# Designing a nanobody against a YecA family protein, one trial at a time

The surface in play is a compact, chemically mixed patch on a YecA family protein from Pseudomonadota. A loop runs into a strand on one side, and a helix lies alongside. Greasy and aromatic residues sit among lysines, an arginine and several glutamates, so a binder has to satisfy both oil and charge. The sequence shown may be only one domain of the protein.

Target, YecA family protein: MFDDANGPKLIYSKYGGPIEEDGITVEVRIYRLETSNEWTLEVVDDTGTSTVWEGTFSSDREAFIEFKLTVEEEGMVTFLNDPLDSEVAPVVRH

Starting binder, a nanobody: QVQLVESGGGLVQVGGSLRLSCVVSGSVDDDDDMGWYRQAPGKRREMVADILEDGDPFYAGSVKGRFTISRDNAKKTSYLQMNNVKPEDTGVYYCRLVADDNYWGQGTQVTVSS

Residues are numbered sequentially along each chain as shown, not by an antibody numbering scheme. Everything here, poses and rankings alike, comes from computation; nothing has been measured at the bench.

On the target, the loop is S13 to G16, the strand stretch includes G17 to E21 and T25, and the helix contributes D60, R61, F64, I65, K68 and E72. The starting binder reaches this patch with all three CDRs and part of its framework. In CDR1, D33 hydrogen-bonds to target Y15 and forms a salt bridge with target R61. In CDR2, D50 pairs with target K68 and L52 rests against target I65. In CDR3, V98 lies against target K14 and Y15. Each trial changes two binder residues in the running best, the highest-ranked design so far.

## Trial 1: A99H/D101S

Both changes fall in CDR3. The backbone of A99 hydrogen-bonds to target K14, while D101 sits at the edge of the same lysine with only slight contact. The pair swaps a tiny residue for a ring that can hydrogen-bond, and an acid for a small polar residue.

The variant is predicted to rank lower, so the starting design stays the running best. The model does not settle on a trustworthy arrangement, leaving the new contacts unknown. One possible factor is the loss of D101's negative charge near a lysine, but the two changes cannot be separated.

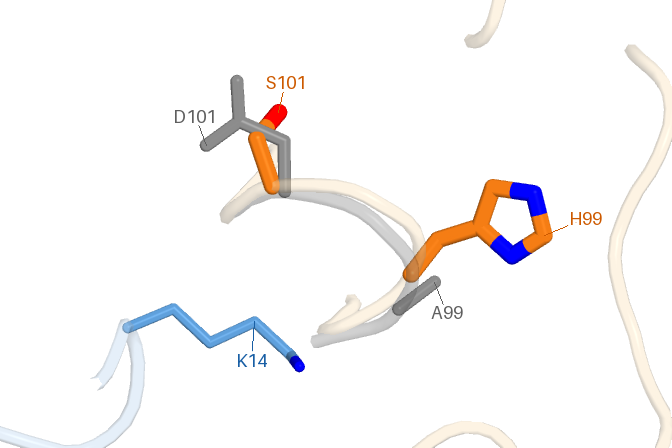
Close-up of A99H/D101S laid onto the earlier pose, with the old side chains in gray, the new ones in orange and target K14 in blue. Throughout, dashed lines are the polar contacts of just the one model drawn; the discussion ignores those that don't recur across predictions.

## Trial 2: Y59S/D100G

Y59, in CDR2, makes slight contact with target E21. D100, in CDR3, does much the same with target K14. Serine removes an aromatic ring, and glycine removes a side chain altogether, along with its charge.

This pair also ranks lower by prediction, and the starting design remains in place. Again there is no dependable pose to read. D100G takes a negative charge away from the neighborhood of K14, which may contribute, though Y59S could equally be responsible.

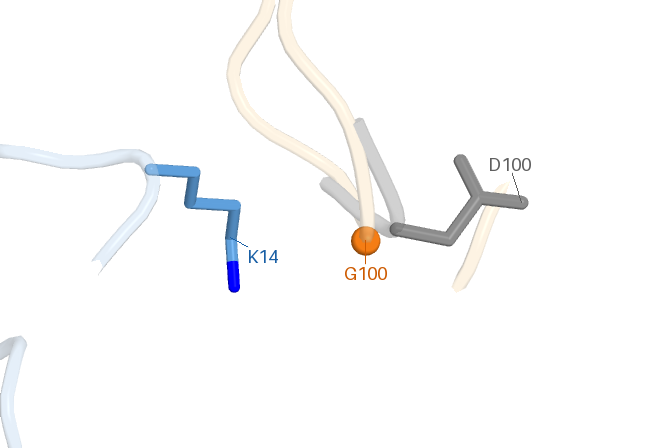
Close-up of D100G laid onto the earlier pose, with target K14 drawn.

## Trial 3: E53N/A99H

E53, in CDR2, lies near target R61 but hardly engages it. A99 returns, still holding K14 through its backbone. Asparagine gives up the acid's charge but keeps a polar side chain; histidine adds a ring at 99.

The predicted ranking is about the same, and the starting design is kept. N53 now hydrogen-bonds to target R61, whereas H99 has only a faint contact with K14 in place of the old hydrogen bond. A plausible reading is that one gain and one loss roughly cancel.

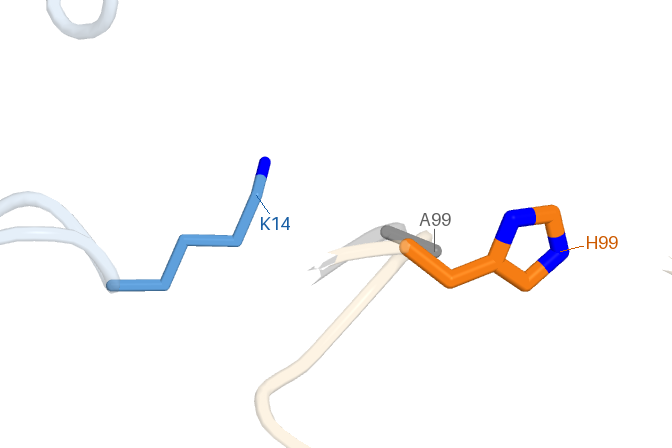
Close-up of A99H, with target K14 drawn.

## Trial 4: D50M/V98L

D50, in CDR2, holds target K68 in a salt bridge. V98, in CDR3, packs against target K14 and Y15. The first change trades a charge for a long, greasy side chain; the second adds a little bulk to a residue that is already greasy.

This variant ranks higher in the prediction and becomes the running best. The binder shifts on the target. M50 now lies against target Y15 and F64, and L98 keeps its predecessor's neighbors. K68 is not abandoned, because binder D56 picks up a salt bridge with it. Methionine probably suits the aromatic pair better than an acid would, although V98L may share the credit.

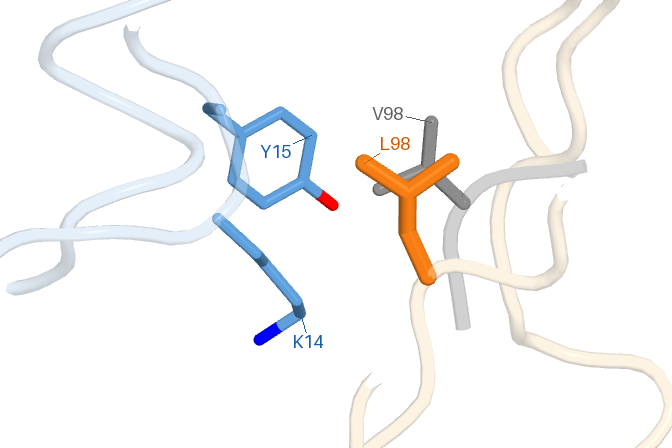
Close-up of V98L, with target K14 and Y15 drawn.

## Trial 5: L52M/R96Y

In the running best, L52 in CDR2 packs against target I65. R96 in CDR3 lies along target K14, and its side chain hydrogen-bonds to that residue's backbone. Methionine is a close relative of leucine, but tyrosine replaces a positive charge with a ring.

The pair ranks far lower by prediction, and the D50M/V98L design stays. No reliable pose emerges. The earlier contacts do not explain so large a drop: the change at 52 is mild, and tyrosine can still form hydrogen bonds.

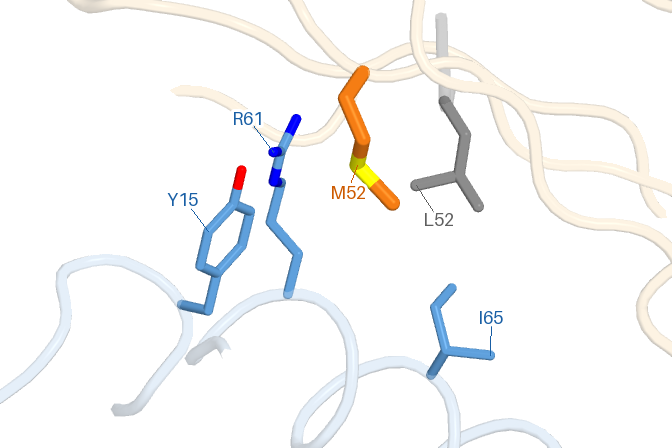
Close-up of L52M, with target Y15, R61 and I65 drawn.

## Trial 6: E53N/A99H

These are the changes from Trial 3, now placed on a binder that sits differently and carries M50 and L98. E53 is still a marginal neighbor of target R61, and the A99 backbone still hydrogen-bonds to target K14.

Here the pair ranks far higher in the prediction and is carried forward as the running best. The pose shifts again. H99 hydrogen-bonds to and packs against both Y15 and R61 of the target, while N53 makes only marginal contact with R61. Elsewhere, binder L52 gains packing on target F64 and K68, and binder Y37 hydrogen-bonds to the backbone of K14. Histidine's ring and polar atoms suit a tyrosine and an arginine, a likely part of the gain, though N53 was not tested apart from it. The same changes can evidently fare differently in a new setting.

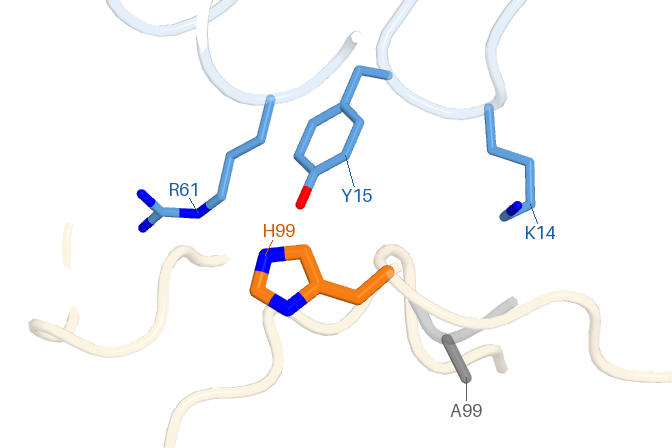
Close-up of A99H, with target K14, Y15 and R61 drawn.

## Trial 7: L98F/D101S

L98 packs against target Y15. D101 has no lasting contact with the target in this pose. Phenylalanine keeps position 98 greasy but makes it bulkier and aromatic, while serine removes the acid at 101.

The predicted ranking is far lower, and the running best is unchanged. The model offers no pose worth trusting. Phenylalanine may simply be too large for the space beside Y15, but D101S came with it.

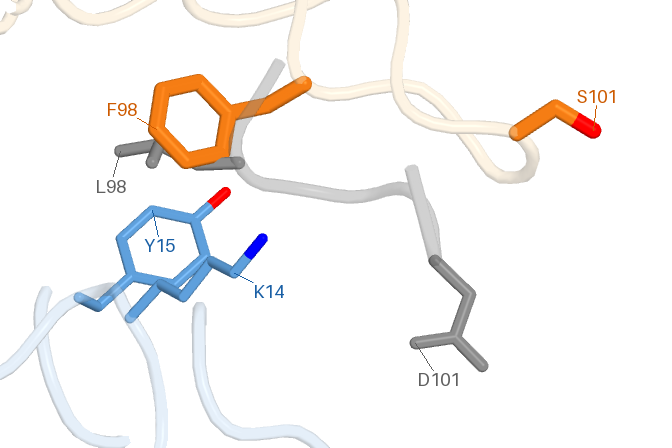
Close-up of L98F/D101S, with target K14 and Y15 drawn.

## Trial 8: L52P/L98K

L52 now packs against target F64 and K68, and L98 against target Y15. Proline would shorten the greasy side chain and stiffen the backbone. Lysine would bring a positive charge to the tip of CDR3.

This variant ranks far lower in the prediction, so the Trial 6 design remains the running best. Its placement on the target is unresolved. A likely problem is that K98 brings positive charge close to target K14, but L52P may be just as costly.

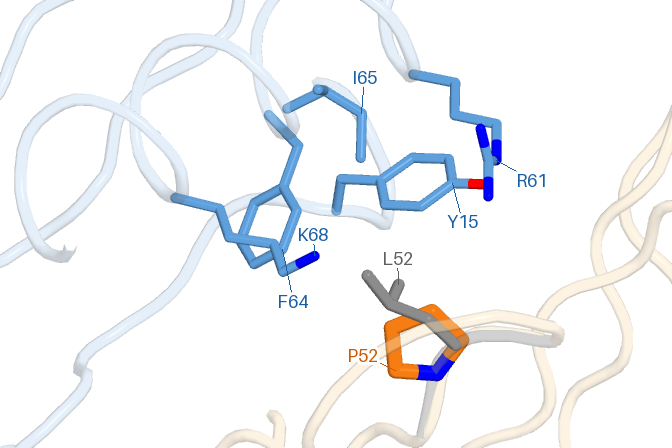
Close-up of L52P laid onto the earlier pose, with target Y15, R61, F64, I65 and K68 drawn.

## Trial 9: D56I/Y59F

D56 packs on target K68 and forms a salt bridge with it, at the price of lying near the like-charged E72. Y59 pairs backbone to backbone with target E20. Isoleucine removes the acid's charge; phenylalanine removes only tyrosine's hydroxyl.

The pair ranks lower by prediction and is not carried forward. The binder moves, and I56 has no lasting contact with the target. F59's backbone now hydrogen-bonds to K68. L52 leaves F64 and K68 for R61, and Y37 loses its hold on the K14 backbone. Losing the acid that paired with K68 is a reasonable suspect.

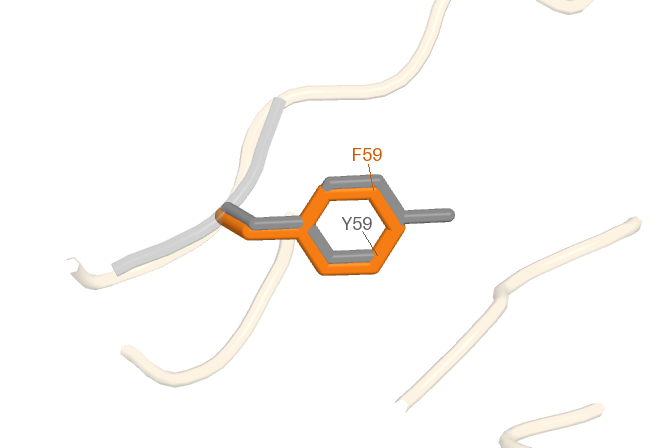
Close-up of Y59F, with the old binder laid onto the new pose and no target residue close enough to be drawn.

## Trial 10: M50D/D101S

M50 packs against target Y15 and F64. D101 still lacks a lasting target contact. The change at 50 restores the starting design's aspartate, but in a pose where the residue has aromatic neighbors.

The predicted ranking is far lower, and the running best holds. The model gives no firm pose. An acid is probably a poor substitute for methionine beside Y15 and F64, which agrees with Trial 4, although D101S clouds the comparison.

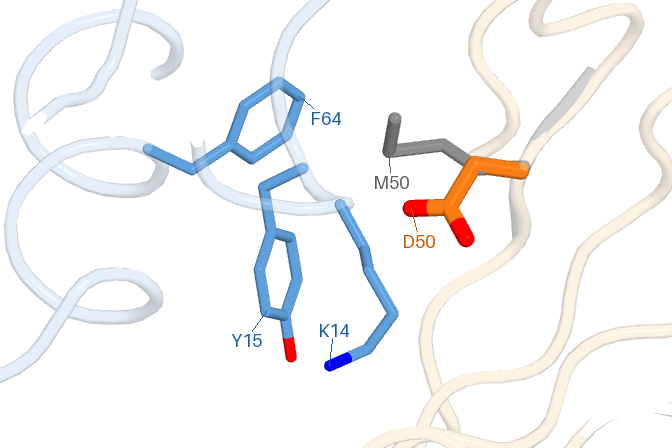
Close-up of M50D laid onto the earlier pose, with target K14, Y15 and F64 drawn.

## Trial 11: L98P/H99S

Two neighbors in CDR3 change together. L98 packs against target Y15, and H99 hydrogen-bonds to and packs on both Y15 and R61. Proline is more compact and rigid than leucine; serine keeps a polar group but loses the ring.

This design ranks higher in the prediction and becomes the running best. P98 touches both K14 and Y15. S99 keeps a hydrogen bond to Y15 but gives up R61. Binder Y37 now packs on K14, binder M47 reaches P18, and binder R96 no longer crowds K14 with like charge. Relief of that repulsion may help, but the two changes cannot be ranked against each other.

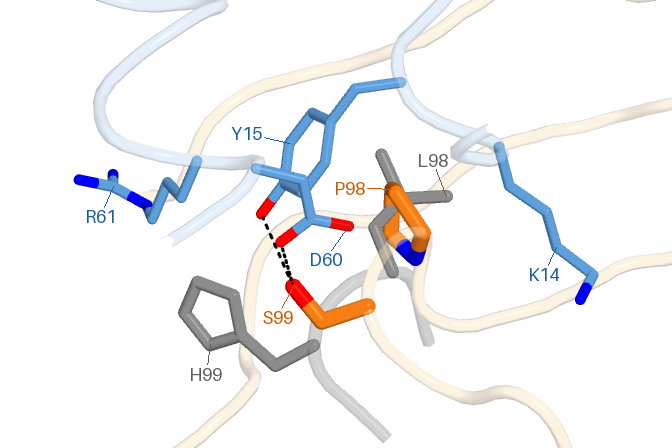
Close-up of L98P/H99S, with target K14, Y15, D60 and R61 drawn.

## Trial 12: Y59F/D101S

Y59 pairs with target E20 through its backbone, and D101 has slight contact with target K14. The first change removes a hydroxyl, the second a negative charge.

The pair ranks far lower by prediction, leaving the Trial 11 design as the running best. No believable pose results. Less negative charge near K14 may matter, but the contacts alone do not account for a drop this size.

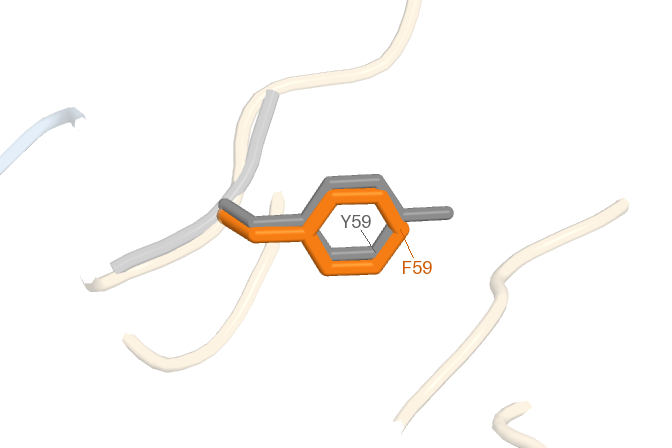
Close-up of Y59F laid onto the earlier pose, with no target residue close enough to be drawn.

## Trial 13: L97F/D100Y

Both residues belong to CDR3, and each lies at the margin of target K14. The changes place two bulky aromatic rings where there were a leucine and an acid.

The variant ranks far lower in the prediction and goes no further. Neither new residue keeps a lasting contact with the target. The extra bulk may disturb the loop, though the old contacts were too slight to explain the result.

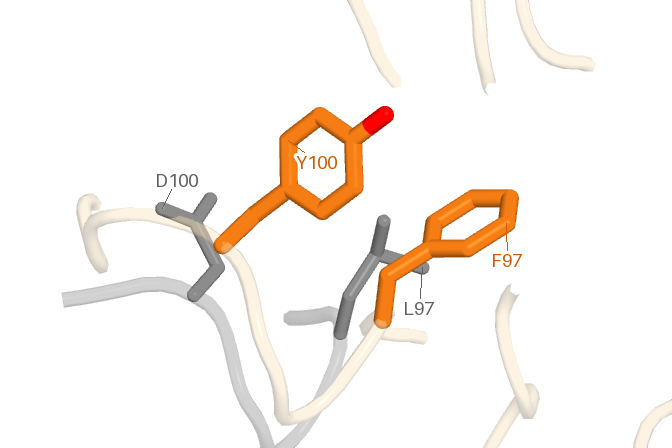
Close-up of L97F/D100Y, with no target residue close enough to be drawn.

## Trial 14: D56Y/Y59W

D56 again forms a salt bridge with target K68 while lying near E72, and Y59 again pairs with the E20 backbone. Tyrosine at 56 is polar but uncharged; tryptophan at 59 is larger than the residue it replaces.

The predicted ranking is far lower, and the running best stands. The pose is too uncertain to interpret. As in Trial 9, K68 would lose its acidic partner, which probably hurts, while the share due to Y59W is unknown.

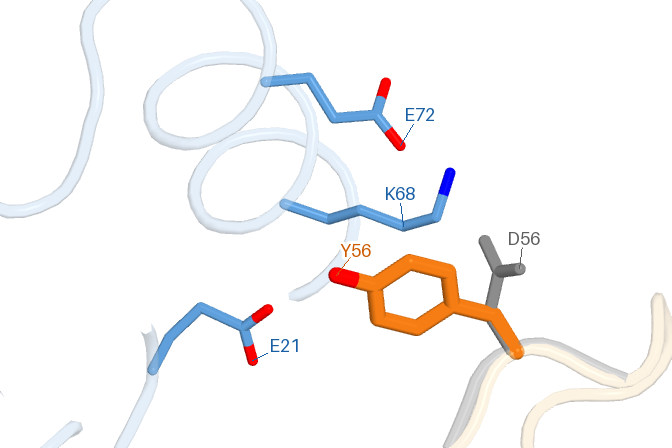
Close-up of D56Y laid onto the earlier pose, with target E21, K68 and E72 drawn.

## Trial 15: S99F/D101E

S99 hydrogen-bonds to target Y15, and D101 makes slight contact with target K14. Phenylalanine is large and has no hydrogen-bonding side chain. Glutamate keeps the charge at 101 on a longer arm.

This pair ranks far lower by prediction and is not kept. F99 finds no lasting contact, while E101 touches K14 as lightly as D101 did. Packing of Y37 and P98 on K14, and of M47 on P18, also disappears. The lost polar contact with Y15 is a likely contributor.

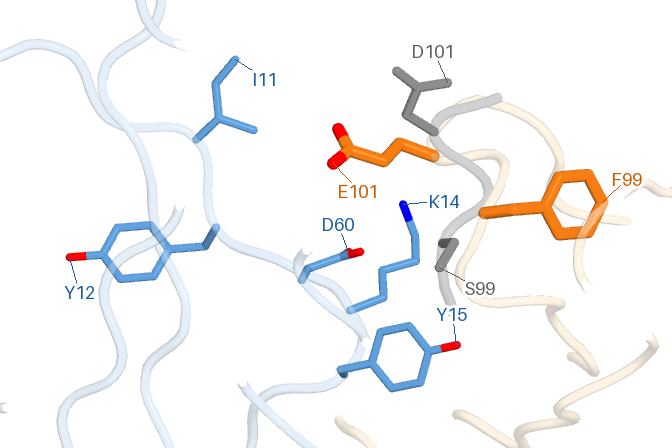
Close-up of S99F/D101E, with target I11, Y12, K14, Y15 and D60 drawn.

## Trial 16: F58M/Y59S

F58 packs against target I19, F64 and K68, bridging strand and helix. Y59 pairs with E20 through its backbone. Methionine stays greasy but loses the aromatic ring, and serine is far smaller than tyrosine.

The variant ranks far lower in the prediction, so the running best is unchanged. Yet M58 touches the same three target residues, and S59 keeps the backbone pairing. The contacts therefore do not explain the fall.

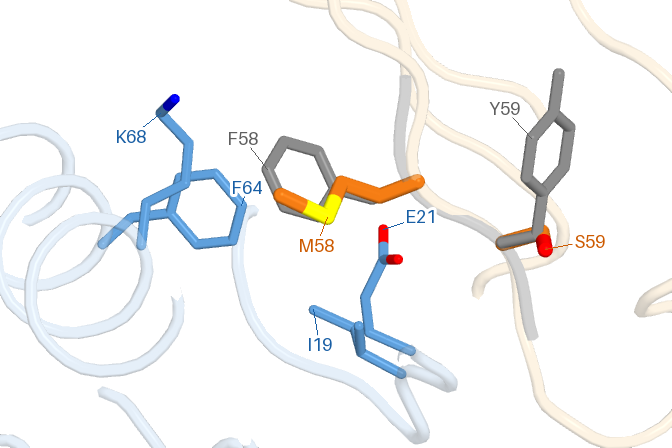
Close-up of F58M/Y59S, with target I19, E21, F64 and K68 drawn.

## Trial 17: D33L/D56G

D33, in CDR1, packs on and hydrogen-bonds to target Y15 and forms a salt bridge with R61. D56 does similar electrostatic work at K68. Both acids are replaced by uncharged residues.

The predicted ranking is far lower, and the Trial 11 design remains in front. No steady pose is found. Two salt bridges to basic target residues lose their acidic half, a likely reason for the drop, though not one that can be divided between the positions.

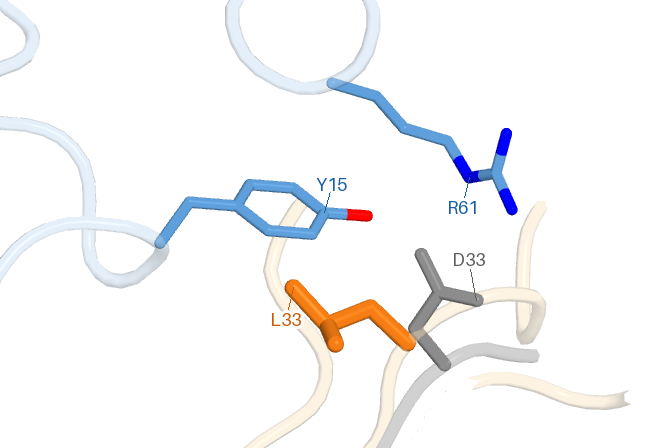
Close-up of D33L laid onto the earlier pose, with target Y15 and R61 drawn.

## Trial 18: N53S/D101H

N53 now hydrogen-bonds to target R61, and D101 remains a slight neighbor of K14. Serine is shorter but still polar; histidine replaces the acid with a ring.

The pair ranks far lower by prediction and is left behind. The model cannot place it with assurance. Losing the acid near K14 may contribute, but nothing here separates it from N53S.

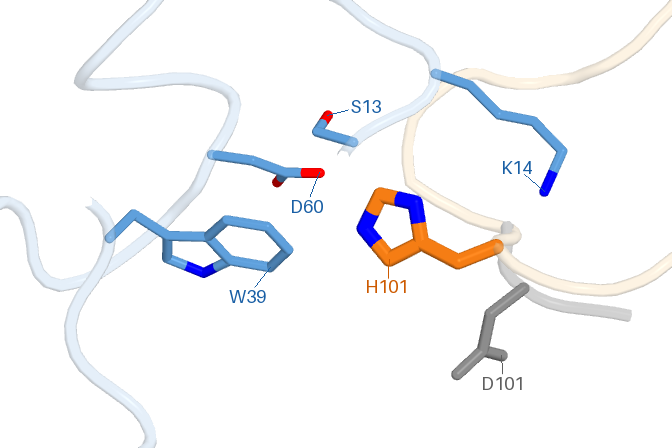
Close-up of D101H laid onto the earlier pose, with target S13, K14, W39 and D60 drawn.

## Trial 19: N53E/N102G

N53 hydrogen-bonds to target R61, and N102, in CDR3, touches K14 lightly. The first change restores the original glutamate; the second removes a side chain.

The predicted ranking is about the same, and the running best is retained. E53 has only marginal contact with R61, G102 is as marginal as N102 was, and M47 loses its packing on P18. The hydrogen bond from N53 is apparently not decisive in this setting.

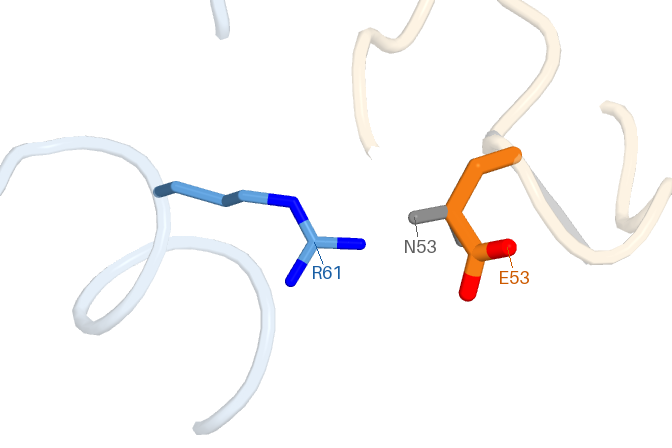
Close-up of N53E, with target R61 drawn.

## What this target wants from a binder

The overall best is the design from Trial 11. It differs from the start by D50M, E53N, V98P and A99S, and is predicted to rank far higher.

Final binder: QVQLVESGGGLVQVGGSLRLSCVVSGSVDDDDDMGWYRQAPGKRREMVAMILNDGDPFYAGSVKGRFTISRDNAKKTSYLQMNNVKPEDTGVYYCRLPSDDNYWGQGTQVTVSS

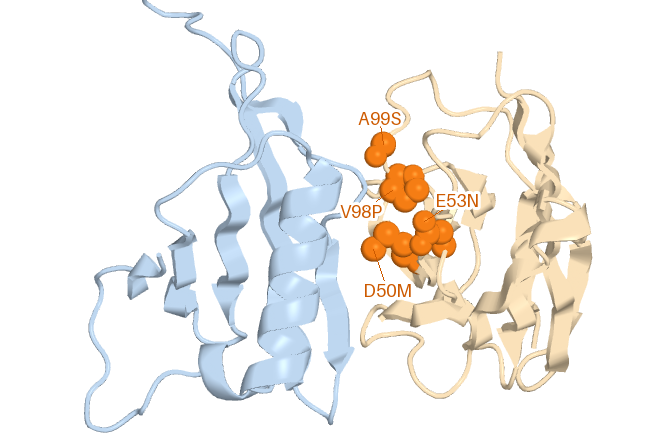
The whole final complex, with the target in pale blue, the binder in pale orange and the side chains that differ from the start as orange spheres.

The predictions favor a binder that sets greasy side chains against the target's aromatics and acids against its basic residues. Position 50 is the clearest greasy site: methionine beside Y15 and F64 goes with a higher ranking, and returning to aspartate goes with a much lower one, though each swap had a partner. L52 and F58 also serve the greasy surface around F64 and K68. Every replacement tried at either position ranks far lower, even the mild ones, so they are best left alone.

Acids carry the other half. D33 faces Y15 and R61, and D56 faces K68. No uncharged substitute at either position holds its rank, so keeping both aspartates is the safer course. Near K14, the predictions also favor keeping D100 and D101, but the evidence is weaker because their contacts are slight and their changes always came in pairs.

At the tip of CDR3, position 98 favors a compact, greasy residue: leucine and then proline appear in designs that move up, while phenylalanine and lysine appear in ones that fall. Position 99 favors a small or polar residue able to hydrogen-bond to Y15. Histidine does well only once the pose has shifted, serine follows it, and phenylalanine fares badly. Position 53 seems more forgiving, accepting glutamate or asparagine at similar rank.

Y59 deserves caution. Its listed contact in the final design comes from the backbone, yet every change there accompanies a lower ranking, for reasons the contacts do not reveal. The broader lesson is to judge a residue in its current pose, since E53N/A99H is neutral in one setting and strongly favored in another.